# Mutating a minibinder against a HicB-like antitoxin domain

The target is a HicB-like antitoxin domain-containing protein from the Terrabacteria group; the sequence used may represent just one of its domains.

Target sequence: MQKITSNLPLSYYMELKYQIILIPDPSGGYVATIEELPGCLSQGDSIEEALDNIAEAKELWLECTYENKQEIELPRTSGNFERYIIRYI

The site of interest spans a helical face running from Asn53 to Asn68, strand residues including Val31 and Leu41 to Gln43, and loop residues such as Pro38, Gly39 and Asp45. The binder is a 65-residue helical miniprotein.

Starting design: SAIYRLYAMDGGDGEFMLKLTIRFAKKAKNKRKLIREWIKVFEEGLGIEVSEEEKEELIEYVLSQ

Every structure and outcome below is a prediction, with no measured affinity behind it. Each step mutates the best design so far, called the template, and is compared with it. Mutated positions belong to the binder, and the residues they contact belong to the target.

## 1. M17L/L20V/F24Y/V41T

Met17, Leu20 and Phe24 lie in binder helix 2, and Val41 in helix 3. The starting design cannot be placed reliably on the target, so their contacts are unknown. The variant ranks lower and is dropped. It too lacks a dependable placement, leaving the decline unexplained.

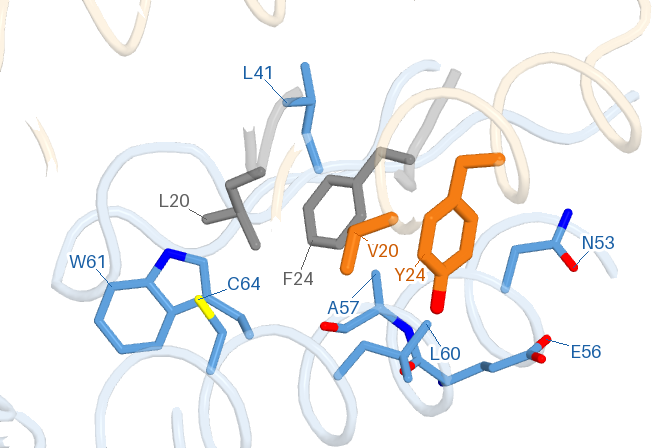
F24Y and L20V near target Leu41, Ala57, Leu60 and Trp61, with old side chains gray, new ones orange and target residues blue. Only one of the repeated predictions is pictured each time, with dashes for its possible hydrogen bonds; a bond that most other predictions lack is treated as absent in the text.

## 2. W38L

Trp38, in helix 3, has no established partner. Substituting the smaller leucine leaves the ranking about level. The complex remains uncertain, and the template is unchanged.

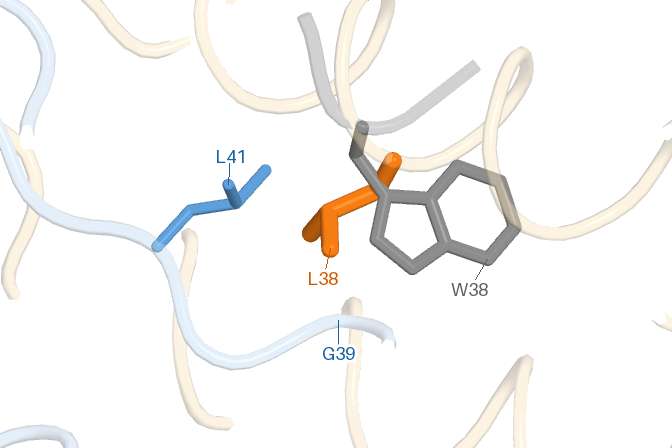
W38L beside target Gly39 and Leu41.

## 3. E37V

Valine replaces the neighbouring Glu37, also without known contacts. The predicted effect is neutral. Removing this charge does not settle the binder onto the target, and the mutation is not kept.

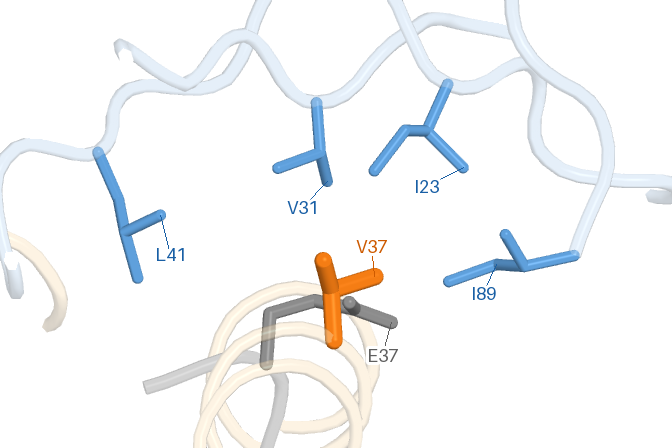
E37V with target Ile23, Val31 and Leu41.

## 4. F16K/E37Q

Phe16 in helix 2 becomes lysine and Glu37 becomes glutamine; neither has a defined contact beforehand. The pair ranks much like the template, which stays. With no trustworthy arrangement, this says little about either position.

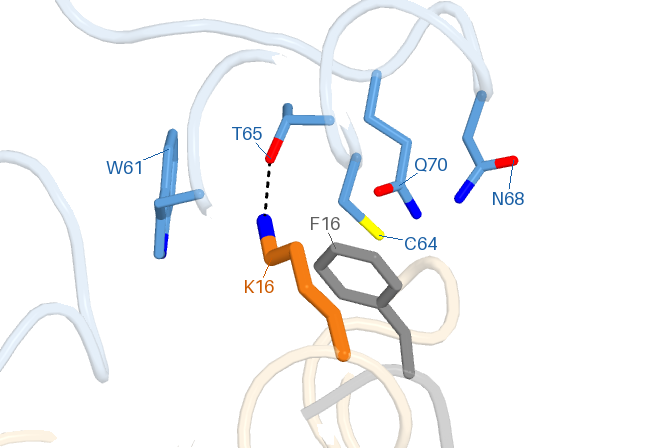
F16K near target Trp61, Cys64, Thr65 and Asn68.

## 5. L20I/K27N/K29P/K40E

These mutations alter Leu20, remove lysines from helix 2 and the following loop, and reverse a charge in helix 3, all at positions without known partners. The combination is predicted to diminish binding and is discarded. Its placement is still unresolved, so no contact accounts for the loss.

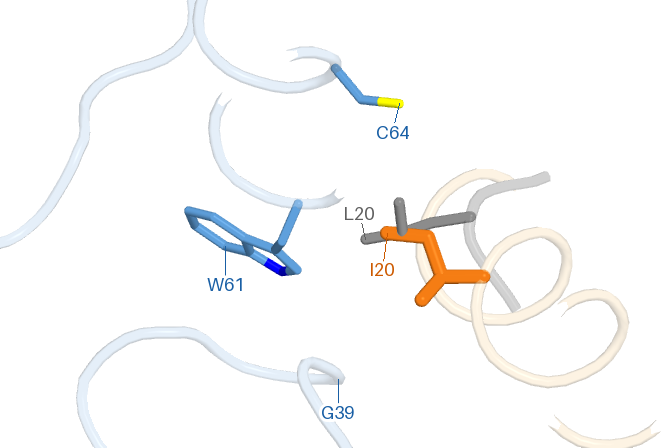
L20I near target Gly39, Trp61 and Cys64.

## 6. K33Y

Lys33, in helix 3, has no assignable contacts. With tyrosine there, the design ranks about the same. The ring does rest against target Asp25, Pro26 and Val31, but these contacts bring no predicted advantage, and lysine stays.

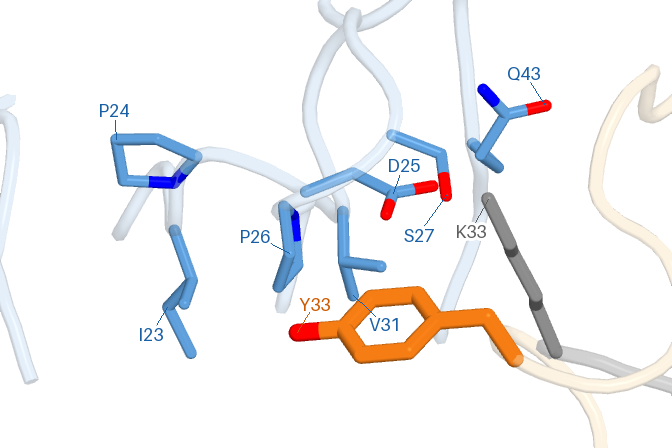
K33Y with target Asp25, Pro26 and Val31.

## 7. F24M/V41W

Phe24 and Val41, both still without defined partners, become methionine and tryptophan. The predicted effect is positive, and the variant becomes the template. Met24 lies against Ala57 and Leu60 on the target helix, while Trp41 covers loop residues Pro38 and Gly39. A flexible chain may suit the helical face, and a broad ring the surface left open by glycine, although their contributions cannot be separated.

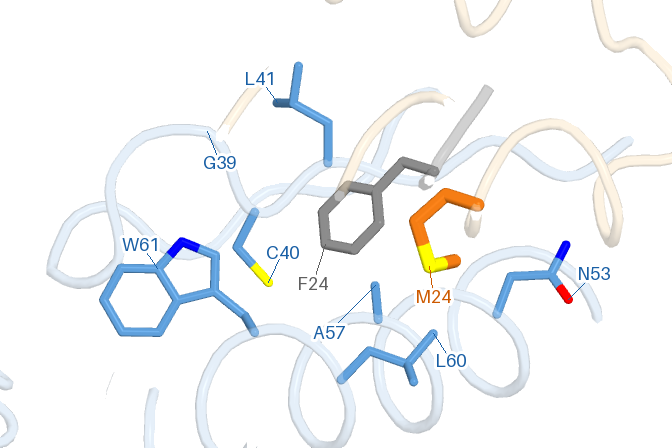
F24M with target Leu41, Ala57, Leu60 and Trp61.

## 8. W38Y

In the new template, Trp38 only grazes target Leu41. Tyrosine ranks higher and is carried forward. It both leans on Leu41 and hydrogen-bonds to its backbone, while binder Lys33 gains a hydrogen bond to Ser27. The hydroxyl probably satisfies an exposed backbone group of the strand, which tryptophan did not.

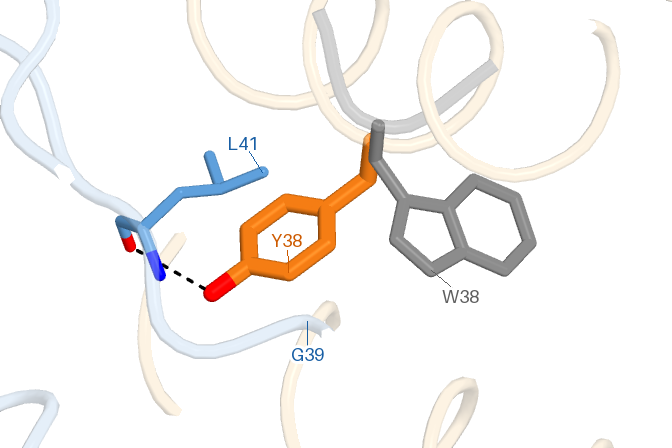
W38Y beside target Gly39 and Leu41.

## 9. R23G

Arg23, in helix 2, touches target Leu60 and forms a salt bridge with Glu63. Removing its side chain makes little difference to the ranking. Gly23 merely brushes Leu60, suggesting that the salt bridge adds little, as is common for exposed ion pairs. The template retains arginine.

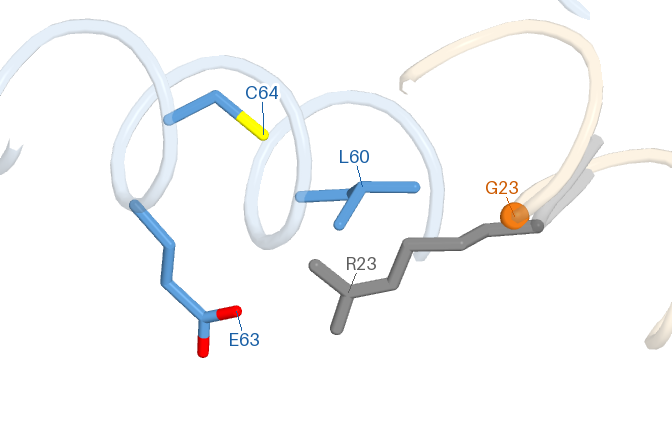
R23G with target Leu60, Glu63 and Cys64.

## 10. Y38F

Tyr38, which contacts target Leu41 and bonds to its backbone, loses only its hydroxyl. The variant ranks worse and is set aside. Phe38 still meets Leu41, but the hydrogen bond disappears, along with the Arg23 salt bridge and the Lys33 bonds to Ser27 and Gly28. The hydroxyl therefore seems to help position the binder as a whole.

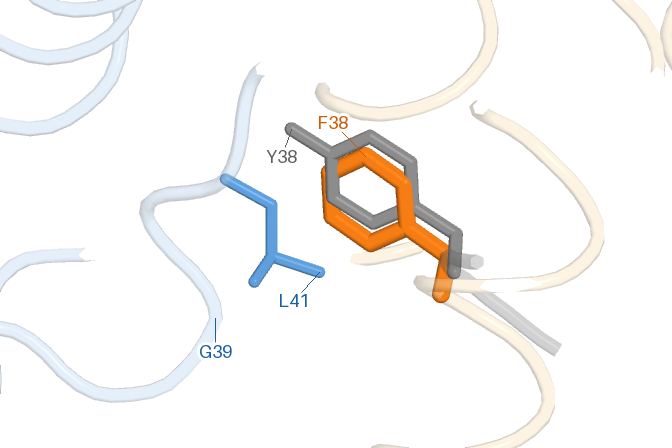
Y38F beside target Gly39 and Leu41.

## 11. R23Q/K29A/N30L/L34K

Arg23 engages target Leu60 and Glu63. In the binder loop, Lys29 pairs with Asp45 and Glu49, and Asn30 skims Gln43; Leu34 of helix 3 sits against Ser42 and Gln43. The predicted effect is strongly negative, and the template stands. The variant has no reliable placement. Since Arg23 was dispensable in step 9, the other mutations are likelier causes, though none is isolated.

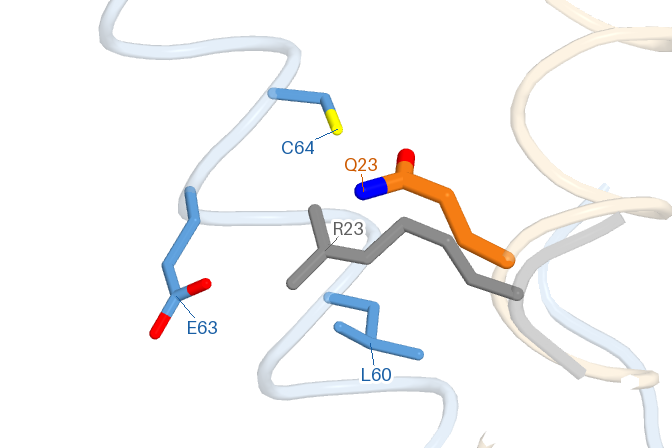
R23Q with target Leu60, Glu63 and Cys64, the variant superimposed on the template's pose.

## 12. L20H/K33D

Leu20 nestles against target Leu60 and Trp61. Lys33 forms a salt bridge with Asp25 and hydrogen bonds to Ser27 and the Gly28 backbone. The double mutant ranks far lower and is rejected. A defined complex is again lost, plausibly because histidine brings polarity to a hydrophobic patch, because aspartate faces another acid, or both.

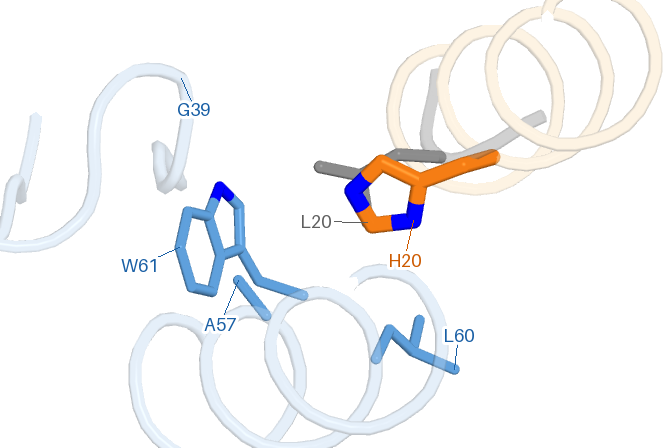
L20H with target Ala57, Leu60 and Trp61.

## 13. L34E

Leu34 lies against the polar target residues Ser42 and Gln43. Glutamate is predicted to boost binding and enters the template. It hydrogen-bonds to both residues, including the Gln43 backbone, and binder Glu37 now touches Gln43. These bonds apparently suit the strand better than leucine's nonpolar contact, outweighing the loss of Lys27's interactions with Glu56 and Lys33's bond to Ser27.

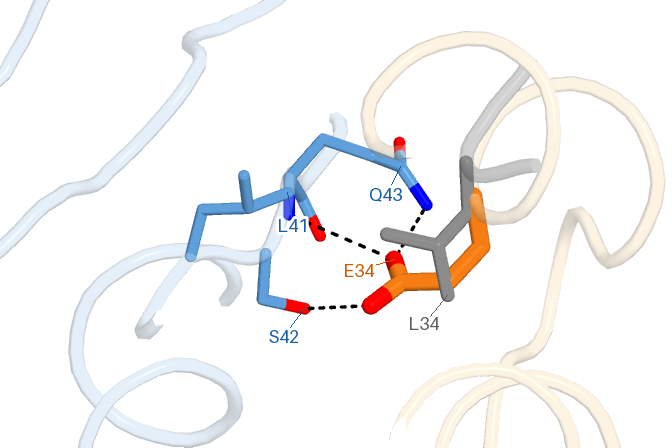
L34E with target Leu41, Ser42 and Gln43.

## 14. A2V/I3V/A28M/E37V

Ala2 and Ile3, in helix 1, make no lasting contact, and loop residue Ala28 scarcely reaches target Gln43. Glu37 touches Val31 and Gln43 but sits near the like-charged Asp25. This set ranks better, and all of it is adopted.

Val2 and Val3 remain off the interface, Met28 reaches Asn53, and Val37 lies across Val31, Leu41 and Gln43. Lys27 regains its salt bridge with Glu56, Lys33 switches from Asp25 to Asp45, and Lys29 loses its ion pairs. Added packing and relief of repulsion are plausible reasons, but no mutation earns sole credit. E37V alone was neutral in step 3, on a template with no settled interface.

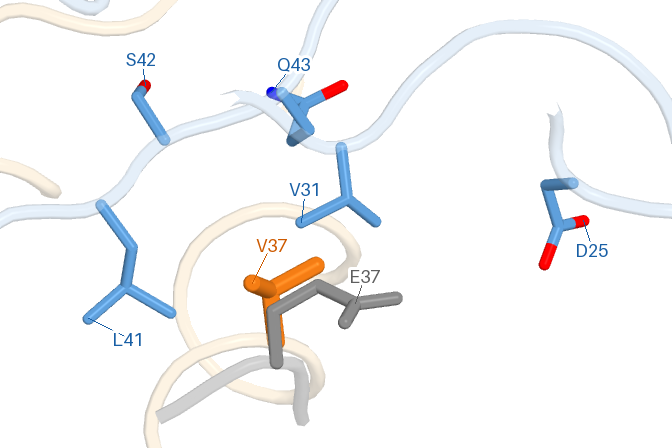
E37V with target Asp25, Val31, Leu41 and Gln43.

## 15. F16Y/M17W/E34D/Y38F

Phe16 contacts target Trp61 and Cys64, and Met17 rests on Gly39. Glu34 bonds to Ser42 and Gln43, and Tyr38 to the Leu41 backbone. The variant ranks far worse and is not retained.

The binder shifts: Tyr16 moves to Gly39, Leu60 and Trp61, while Trp17 finds no stable partner. Asp34 touches Gln43 and Phe38 touches Ser42 and Gln43, without the former hydrogen bonds. Arg23 and Met24 leave Leu60, and Met28 leaves Asn53. Losing the strand bonds probably contributes, consistent with step 10, though the bulkier helix 2 residues may also matter.

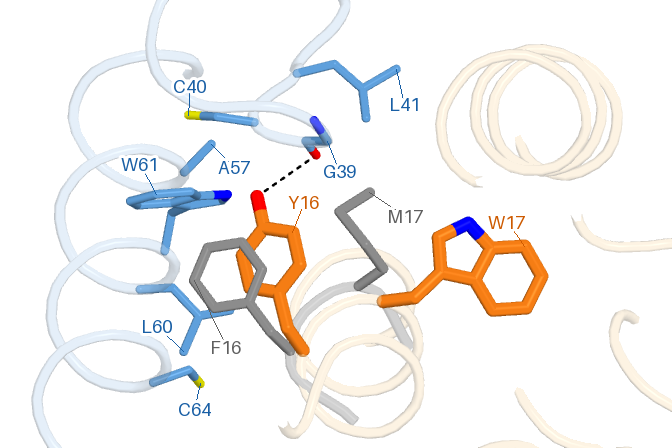
F16Y and M17W with target Gly39, Leu60, Trp61 and Cys64, the old binder superimposed on the new pose.

## 16. D13W/M28H/Y38V/W41Q

Asp13 has only a glancing contact with target Met1, and Met28 touches Asn53. Tyr38 holds Leu41, while Trp41 spreads over Pro38, Gly39 and Leu41. The mutations are predicted to diminish binding sharply and are dropped. The binder can no longer be placed with confidence. Removing both aromatic residues is a likely cause, but the other changes cannot be excluded.

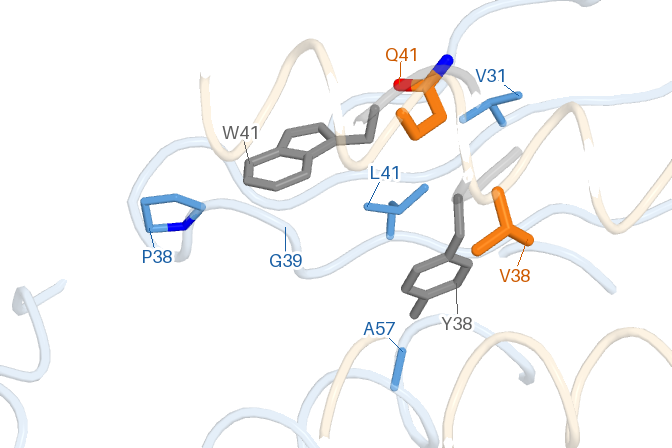
W41Q and Y38V with target Pro38, Gly39 and Leu41.

## What the target asks of a binder

The best design is the template from step 14, carrying A2V/I3V/F24M/A28M/L34E/E37V/W38Y/V41W. It ranks far higher than the start, and its predicted interface is confident.

Final design: SVVYRLYAMDGGDGEFMLKLTIRMAKKMKNKRKEIRVYIKWFEEGLGIEVSEEEKEELIEYVLSQ

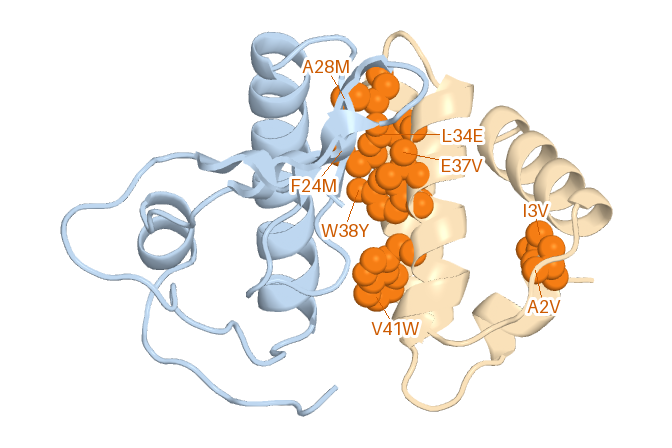
The whole final complex, with the target pale blue, the binder pale orange and side chains that differ from the start as orange spheres.

The predictions favor a hydrophobic face on binder helix 2. Phe16, Leu20 and Met24 cover the target helix around Ala57, Leu60, Trp61 and Cys64, flanked by Met17 at Gly39 and Met28 at Asn53. On helix 3, they favor a large aromatic residue at position 41 over Pro38 and Gly39, and a small nonpolar one at 37 against Val31 and Leu41. These preferences rest on combined mutations and modelled contacts.

The clearest evidence, from single mutations, favors hydrogen bonding to the target strand: tyrosine at 38 for the Leu41 backbone, and glutamate at 34 for Ser42 and Gln43. Lys27 and Lys33 complement nearby target acids, whereas Arg23 appears optional.

The predictions argue against removing the Tyr38 hydroxyl. More tentatively, they disfavor polar residues at 20 or 41, acids at 33 or 37 near Asp25, and a shortened or positively charged side chain at 34.